A phenylalanine flanked by two glycines stood in a loop of the SMI1/KNR4 family protein from Campylobacterales, and the site around it, made up of neighbouring loops, strands and a helix, was the target for a series of nanobody variants.

The target sequence was: MRFMFVEHCEIKDILDLKLKQEVIDFLIKNNAGTPKNRELHINGRIYVFNNVLNFNPNSKYENVRDYIKNLKDILDNEIPFGRDGFGNIYLVDLDSCLVRFYEHESGNKIELLPFNSFVKLFRMDDDI

The starting nanobody was: EVQLVESGGGVVQPGGSLRLSCAASGFTIDDYDLYWYRQAAGIERELIASIDYFGITNYVDSVKGRFTISRDNSENTMYLQMNSLRAEDTGLYYCASHDPRIFILFGSGNTYWGQGTLVTVSS

Predicted starting complex, target first:
């Protein structure tokens, strides 16, 4: 499955984020990219995934390091890695690799799936 | 100097259509994410549609299939085509823009806001 608008990102540029390898592999492959099918069905709810944030340190747009800085009071051993089209943020736990969804209007975090299960939702939409 | 100006609101019967426009001046919309919000009486302003600077669109369930957001960068204008209007669509409709080079978390973290245009759906 291929994401659209992917921007090249090098592993050396994100090592300081202390991500697990399975998370790194996905993010490098799909940096700043938009999945073809953006609607994820999880626990009876539809979640929109607009794009992976930009992990390049020099990015002008949607720079993950700006997100980390601005979300510091919200993040708890987590890295933001994606957004919907509505100001909400996908987070990954650095230790457990659980994916959480942060709803900015309510302030709630919703536990979704382990990262390796979460990313499989994009592969299942890759019909050729 | 910087403005977003909505137009196209009005009174329409249920099942009818309206097209809202959001004209920008003092900046160009090309690199901006753009949004439509609405506010019904007695409730908080809600985001209903977005279009990012690549042209990727997103909608809340209540308007999906009935409303279409679009942008025309050459006219520096965003649009909301509203079809199959219902009484619950009545409200004040705002356009907003946000520079994705600035952190865009928060519902009202948008860089520029319009003043609103009123849509009334009544029989």
């Amino acid at each position: 499955m291929r994401f659209m608008f992917v921007e090249h990102c090098e592993i050396k540029d994100i090592l300081d984020l202390k991500l697990k390898q399975e998370v790194i592999d996905f993010l490098i492959k799909n940096n700043a990219g938009t999945p073809k099918n953006r609607e994820l069905h999880i626990n009876g709810r539809i979640y929109v995934f607009n794009n992976v944030l930009n992990f390049n340190p020099n990015s002008k747009y949607e720079n993950v390091r700006d997100y980390i800085k601005n979300l510091k009071d919200i993040l708890d051993n987590e890295i933001p890695f994606g957004r919907d089209g509505f100001g909400n943020i996908y987070l990954v736990d650095l230790d457990s690799c659980l994916v959480r969804f942060y709803e900015h209007e309510s302030g709630n975090k919703i536990e979704l799936l382990p990262f390796n299960s979460f990313v499989k939702l994009f592969r299942m939409d890759d019909d050729i | 100097e910087v403005q977003l100006v909505e137009s196209g609101g009005g009174v329409v019967q249920p099942g009818g259509s309206l097209r809202l426009s959001c004209a920008a001046s003092g900046f160009t919309i090309d690199d901006y994410d753009l949004y439509w919000y609405r506010q019904a009486a007695g409730i908080e302003r809600e985001l209903i549609a977005s279009i990012d600077y690549f042209g990727i669109t997103n909608y809340v369930d209540s308007v999906k299939g009935r409303f279409t957001i679009s942008r025309d960068n050459s006219e520096n204008t965003m649009y909301l085509q509203m079809n199959s209007l219902r009484a619950e669509d009545t409200g004040l409709y705002y356009c907003a823009s946000h520079d994705p080079r600035i952190f865009i978390l928060f519902g009202s973290g948008n860089t520029y806001w319009g003043q609103g245009t009123l849509v009334t759906v009544s029989s």

All structures and outcomes reported here came from computational prediction rather than measurement, and real binding may differ. Residues were numbered sequentially along each chain, without an antibody numbering scheme.

In the starting model, the nanobody's CDR2 lay against target Phe5, Thr34, Arg38, Asn50, Gly85 and Phe86, while CDR3 reached the target loop from Lys60 to Glu62 and the helix bearing Tyr67, Asn70 and Leu71. Each round made one or two substitutions in the best design so far, termed the baseline, and was compared with it.

In the first round, N58H was predicted to bind worse. Binder Asn58, in CDR2, had hydrogen-bonded to target Asn50 and rested against Gly85 and Phe86. The variant could not be placed reliably on the target, so it could only be inferred that the bulkier histidine was a poor replacement for a compact amide.

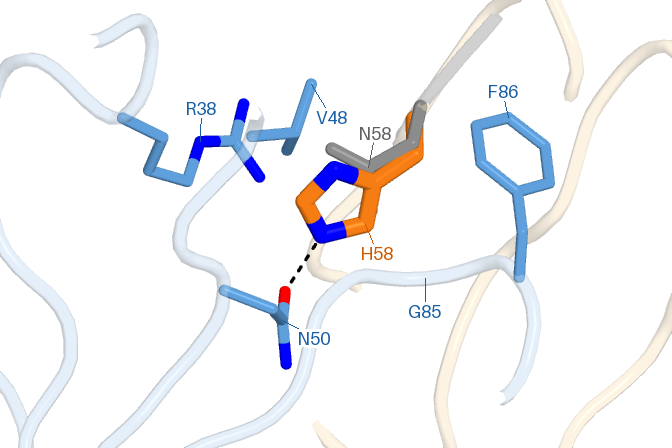
The N58H substitution, with the old side chain in gray, the new one in orange, and target residues including Asn50, Gly85 and Phe86 in blue. Here and below, any dashes link polar atoms that lie close in one sampled model; the text follows the consensus of the predictions, so the two can differ.

The pair I56T/F106R was expected to reduce affinity. Binder Ile56, in CDR2, had nestled among target Phe5, Thr34 and Arg38, whereas binder Phe106, in CDR3, only grazed target His104. Lost nonpolar surface at position 56 was a plausible cause, but the variant's placement was uncertain and the two effects could not be separated.

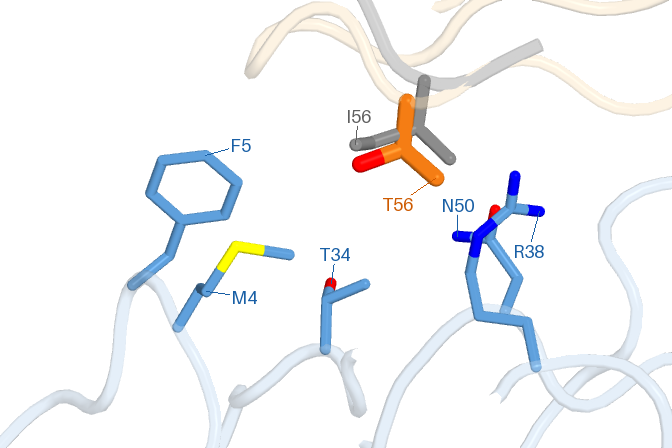
I56T beside target Phe5, Thr34 and Arg38.

S50N/F103R was also expected to hurt. Binder Ser50, in CDR2, had hydrogen-bonded to the backbone of target Gly85, and binder Phe103, in CDR3, had covered target Tyr67, Asn70 and Leu71. No dependable model of the complex emerged. Asparagine may have crowded the loop, or arginine may have brought an unpaired charge to a largely nonpolar patch.

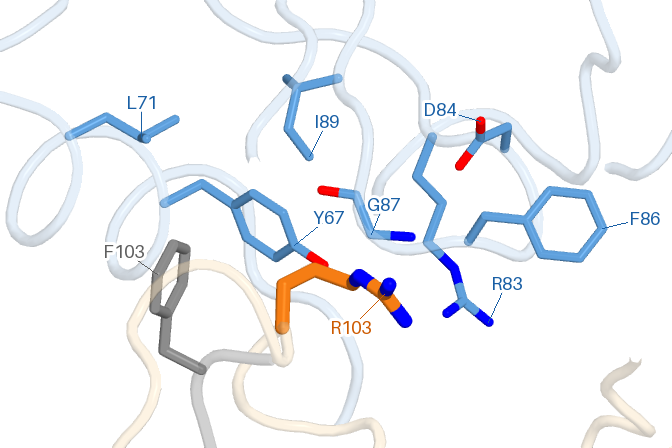
F103R, with the variant overlaid on the earlier design's pose, near target Tyr67, Leu71 and Ile89.

With F103P, the nanobody was predicted to bind better, and this variant became the baseline. Proline met the same target residues as phenylalanine had: Tyr67, Asn70 and Leu71. Elsewhere, binder Asp31 gained a salt bridge to target Lys60, and binder Ile104 settled against target Gly87. Because proline restricts the backbone, it may have held CDR3 in a shape that seated the whole nanobody more favorably.

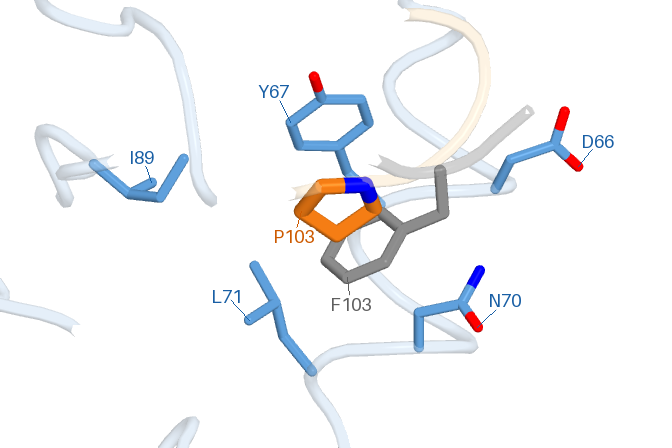
F103P against target Tyr67, Asn70 and Leu71.

The next round, D31T/N58G, was predicted to bind far worse. Binder Asp31, in CDR1, had paired with target Lys60 and both touched and hydrogen-bonded to Tyr61. Threonine removed its charge, while glycine deleted the side chain at position 58 that had engaged target Asn50, Gly85 and Phe86. The modelled complex was too uncertain to show which loss mattered more.

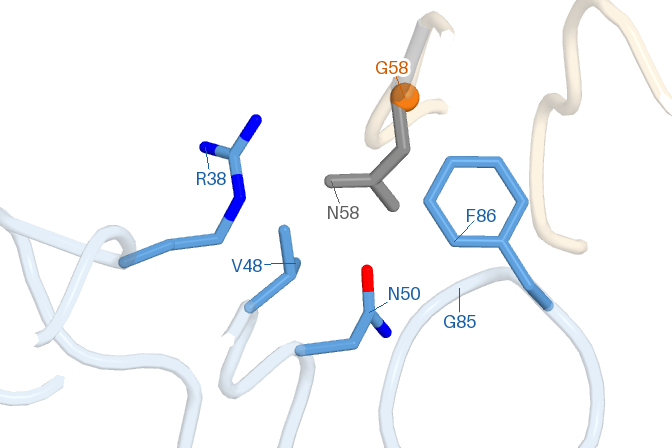
N58G, with the variant overlaid on the earlier design's pose, near target Asn50, Gly85 and Phe86.

F54R was expected to enhance affinity greatly and joined F103P in the baseline. Binder Phe54, in CDR2, had simply leaned on target Phe5. Arginine instead hydrogen-bonded to the backbone of target Ala32 and to Thr34 and Asn51, and also lay against Asn51. Its long side chain, tipped with hydrogen-bond donors, apparently exploited polar groups that a phenyl ring could not, enough to outweigh the nearby positive charge of target Arg83.

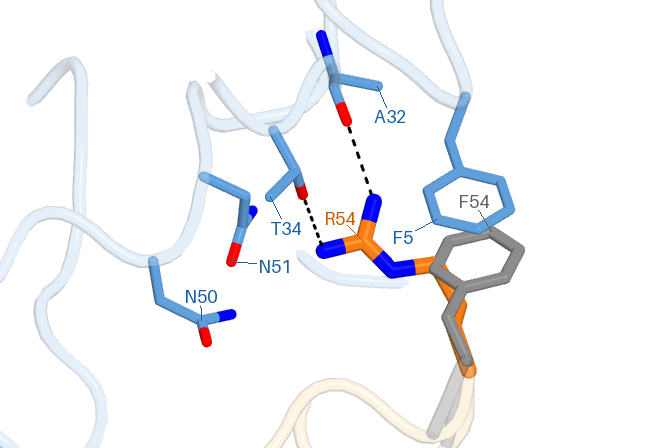
F54R among target Phe5, Ala32, Thr34 and Asn51.

A loss of affinity was predicted for Y35S. Binder Tyr35, in CDR1, had made only glancing contact with target Gly85, and serine made no consistent contact. Binder Arg54 exchanged its bond to target Thr34 and its packing against Asn51 for a salt bridge to Glu62, and binder Asn58 drew away from target Gly85. The tyrosine may therefore have served mainly to brace CDR2.

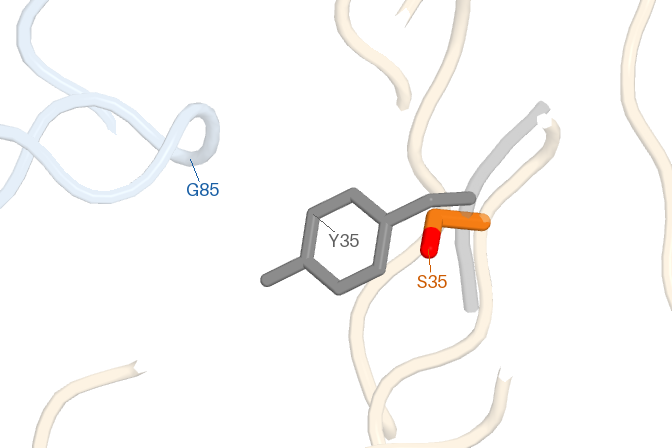
Y35S near target Gly85.

R101S was expected to leave affinity about the same and was not retained. Binder Arg101, in CDR3, had rested against target Lys60, whereas serine brushed Lys60 and nearby target residues including Glu62 and Tyr67. The original contact, between two positively charged residues, seemed to contribute little.

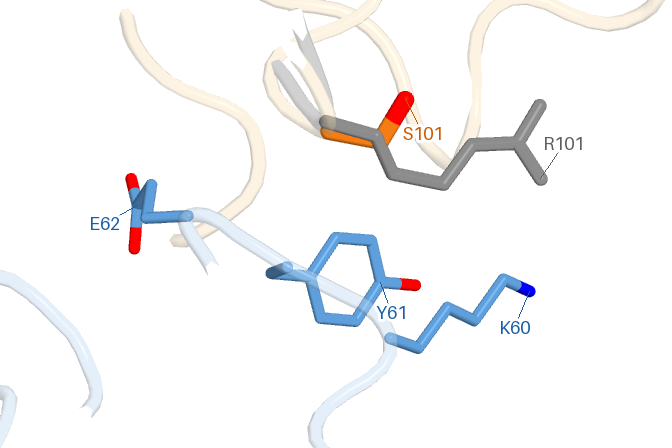
R101S beside target Lys60, Tyr61 and Glu62.

The substitution P103E was expected to hurt. Glutamate gave up the proline's contacts with target Tyr67, Asn70 and Leu71 and found no lasting partner. Although binder Ile104 moved onto target Tyr67 and Asn70, the backbone hydrogen bond from binder Pro100 to target Glu62 disappeared, as did the salt bridge from binder Asp31 to target Lys60. A charged, more flexible residue probably unsettled CDR3.

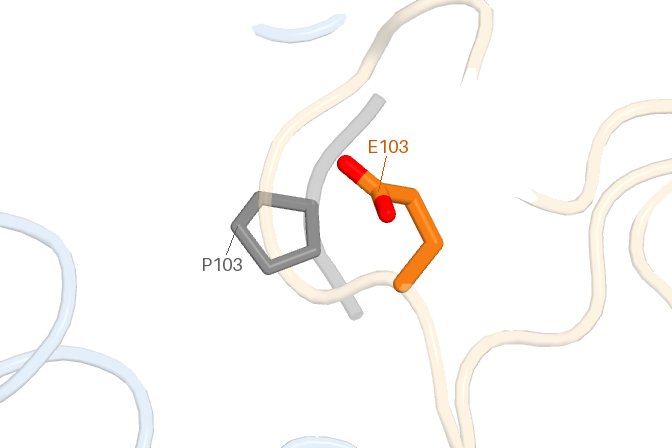
P103E, with the old binder overlaid on the new pose and no target residue close enough to be drawn.

S50I was predicted to bind much worse. Isoleucine touched target Gly85 and Phe86 but could not reproduce the serine's hydrogen bond to the Gly85 backbone. Binder Asn58 and Val60 also lost their respective contacts with target Gly85 and Phe86. The branched side chain appeared to displace its neighbours while leaving a backbone polar group without its partner.

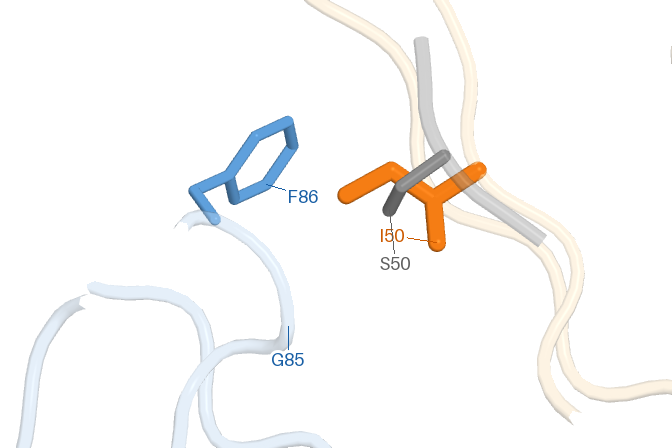
S50I against target Gly85 and Phe86.

Lower affinity was expected from Y53L/R54Y, at adjacent CDR2 positions. Binder Tyr53 had contacted target Tyr61 and Glu62, hydrogen-bonding to the latter, and leucine kept only the Tyr61 contact. Tyrosine at position 54 lay on target Phe5 without the arginine's hydrogen bonds, and binder Asp52 lost a salt bridge to target Arg83. Both substitutions removed polar interactions, so either could have been responsible.

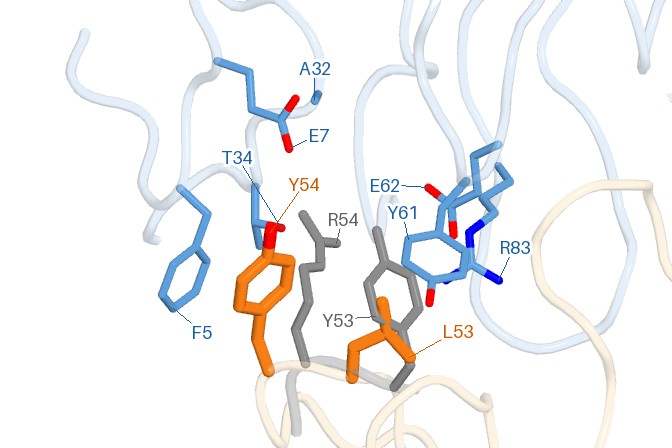
Y53L/R54Y with target Phe5, Thr34, Tyr61 and Glu62.

For D31G/I102V, essentially no change in binding was predicted, and the baseline stood. In CDR3, valine touched target Asn70 as isoleucine had. Glycine at binder position 31 surrendered the salt bridge to target Lys60 and the hydrogen bond to Tyr61. Unless valine compensated, those interactions were dispensable, which pointed tentatively to N58G as the costlier half of D31T/N58G.

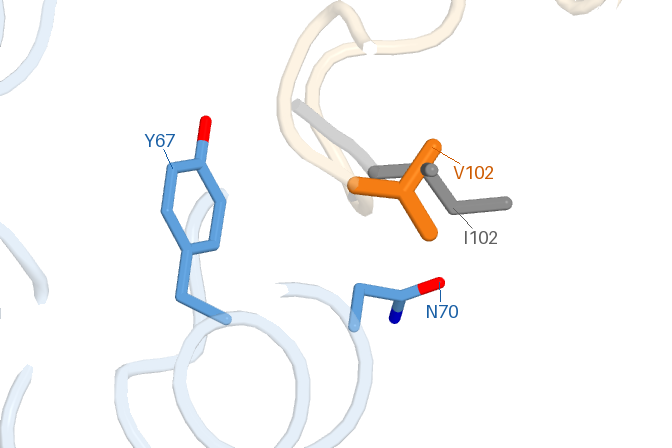
I102V near target Tyr67 and Asn70.

The D31L/I56Q variant was predicted to bind worse. Binder Leu31 still touched target Tyr61 but lacked the aspartate's polar interactions, while binder Gln56 kept contact with target Arg38 and lost Phe5 and Thr34. The hydrogen bond from binder Tyr53 to target Glu62 also vanished. Given the apparent tolerance of position 31, the polar replacement at 56 was the likelier cause, though it was not tested alone.

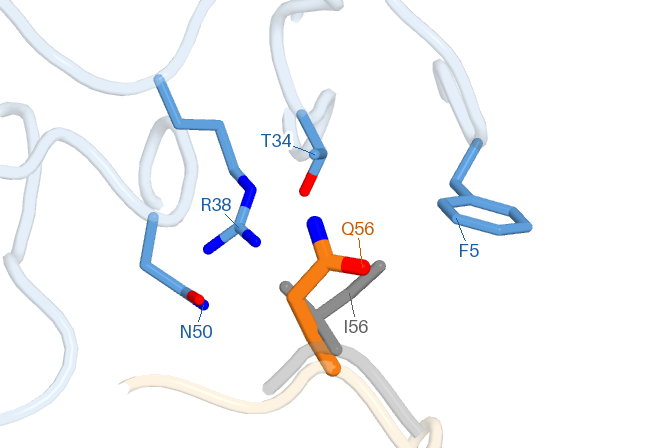
I56Q with target Phe5, Thr34 and Arg38.

I56S was expected to reduce affinity sharply. Serine formed hydrogen bonds to target Arg38 and Asn50 in place of the isoleucine's packing against Phe5, Thr34 and Arg38, and binder Tyr53 again lost its bond to target Glu62. In line with the threonine and glutamine variants, this suggested that the position needed nonpolar bulk for which new hydrogen bonds were no substitute.

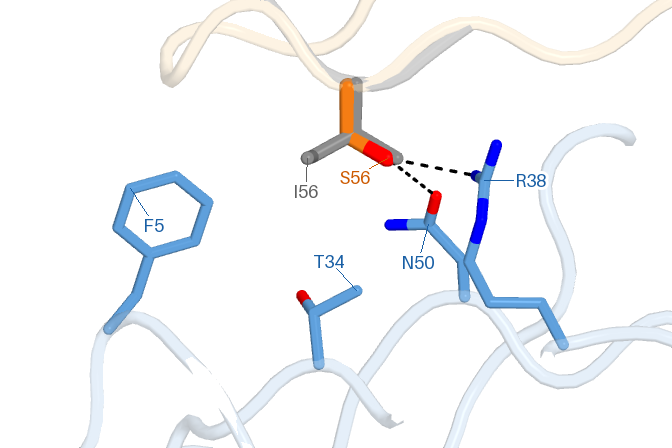
I56S among target Phe5, Thr34, Arg38 and Asn50.

Far worse binding was also predicted for N58W. Tryptophan stayed against target Val48 and Phe86 and hydrogen-bonded to Glu39, but lost the asparagine's interactions with Asn50 and Gly85. Binder Tyr35 replaced Ser50 in bonding to the target Gly85 backbone, and binder Arg54 traded target Thr34 for Glu62. The large indole seemed to force a rearrangement, consistent with a space fitted to asparagine.

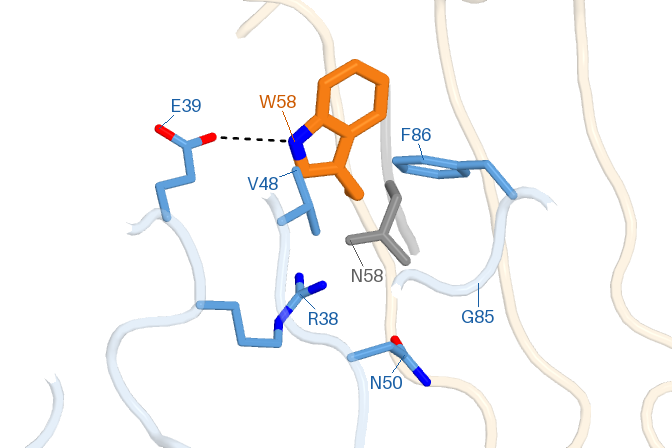
N58W beside target Glu39, Val48, Asn50 and Phe86.

P103L was expected to weaken binding. Leucine reached target Tyr67 but not Asn70 or Leu71, and the binder lost both the Asp31 salt bridge to target Lys60 and the Tyr53 hydrogen bond to target Glu62. Since leucine and phenylalanine both ranked below proline, its advantage probably lay in its compact shape and backbone constraint more than in hydrophobicity.

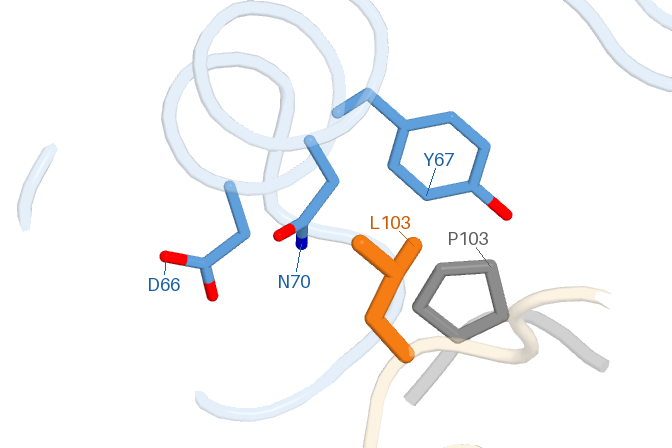
P103L, with the old binder overlaid on the new pose, near target Asp66, Tyr67 and Asn70.

With R54L, the nanobody was predicted to bind worse. Leucine rested on target Phe5, as phenylalanine and tyrosine had, and made none of the arginine's hydrogen bonds to target Ala32, Thr34 and Asn51. This supported the inference that those bonds underlay the benefit of arginine.

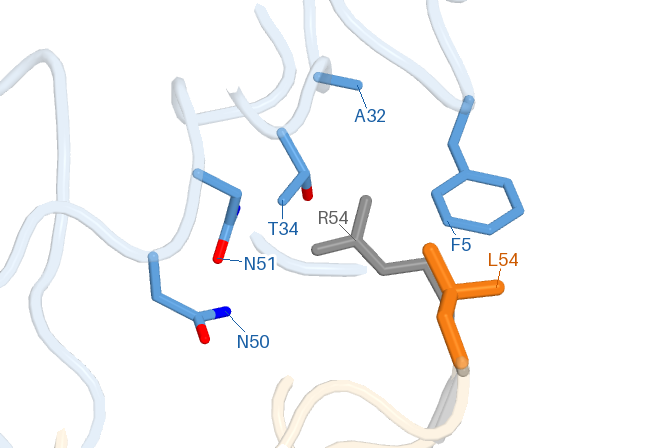
R54L with target Phe5, Ala32, Thr34 and Asn51.

Y53R/T57A, both in CDR2, was expected to help and became the baseline. Binder Arg53 preserved the contact with target Tyr61 and formed a salt bridge with Glu62, where tyrosine had offered a neutral hydrogen bond. Binder Ala57 kept the threonine's hydrogen bond to target Arg38, which ran through the binder's backbone. The new charge pair was the more evident explanation, but neither substitution was examined separately.

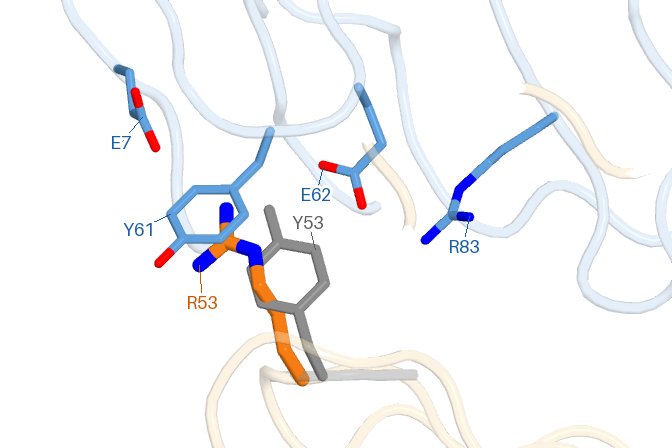
Y53R near target Glu7, Tyr61, Glu62 and Arg83.

The best design of the series thus carried Y53R/F54R/T57A/F103P. It was predicted to bind far better than the starting nanobody, and its interface was modelled with confidence.

Its sequence was: EVQLVESGGGVVQPGGSLRLSCAASGFTIDDYDLYWYRQAAGIERELIASIDRRGIANYVDSVKGRFTISRDNSENTMYLQMNSLRAEDTGLYYCASHDPRIPILFGSGNTYWGQGTLVTVSS

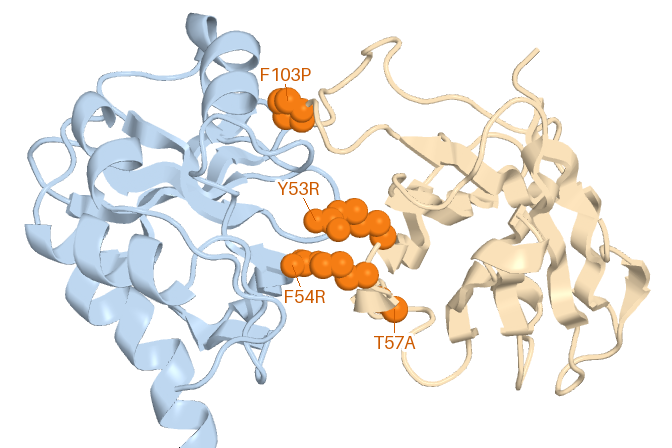
The whole final complex, with the target in pale blue, the binder in pale orange, and side chains that differ from the start as orange spheres.

Taken together, the predictions favored a binder anchored through CDR2. Beside the target's Gly85 and Phe86, they preferred compact polar side chains: serine at binder position 50 to bond with the loop backbone, and asparagine at 58 to bond with target Asn50. Binder position 56 called for a nonpolar residue such as isoleucine against target Phe5, Thr34 and Arg38. Arginine was favored at 54, where it reached target Ala32, Thr34 and Asn51, and, when paired with alanine at 57, at 53 opposite target Glu62. Outside CDR2, proline at binder position 103 best suited the target helix and Tyr35 appeared to lend support, while positions 31, 101 and 102 seemed more permissive. The predictions argued against added bulk at 50 or 58, small or polar residues at 56, purely nonpolar residues at 54, and charged or more flexible residues at 103.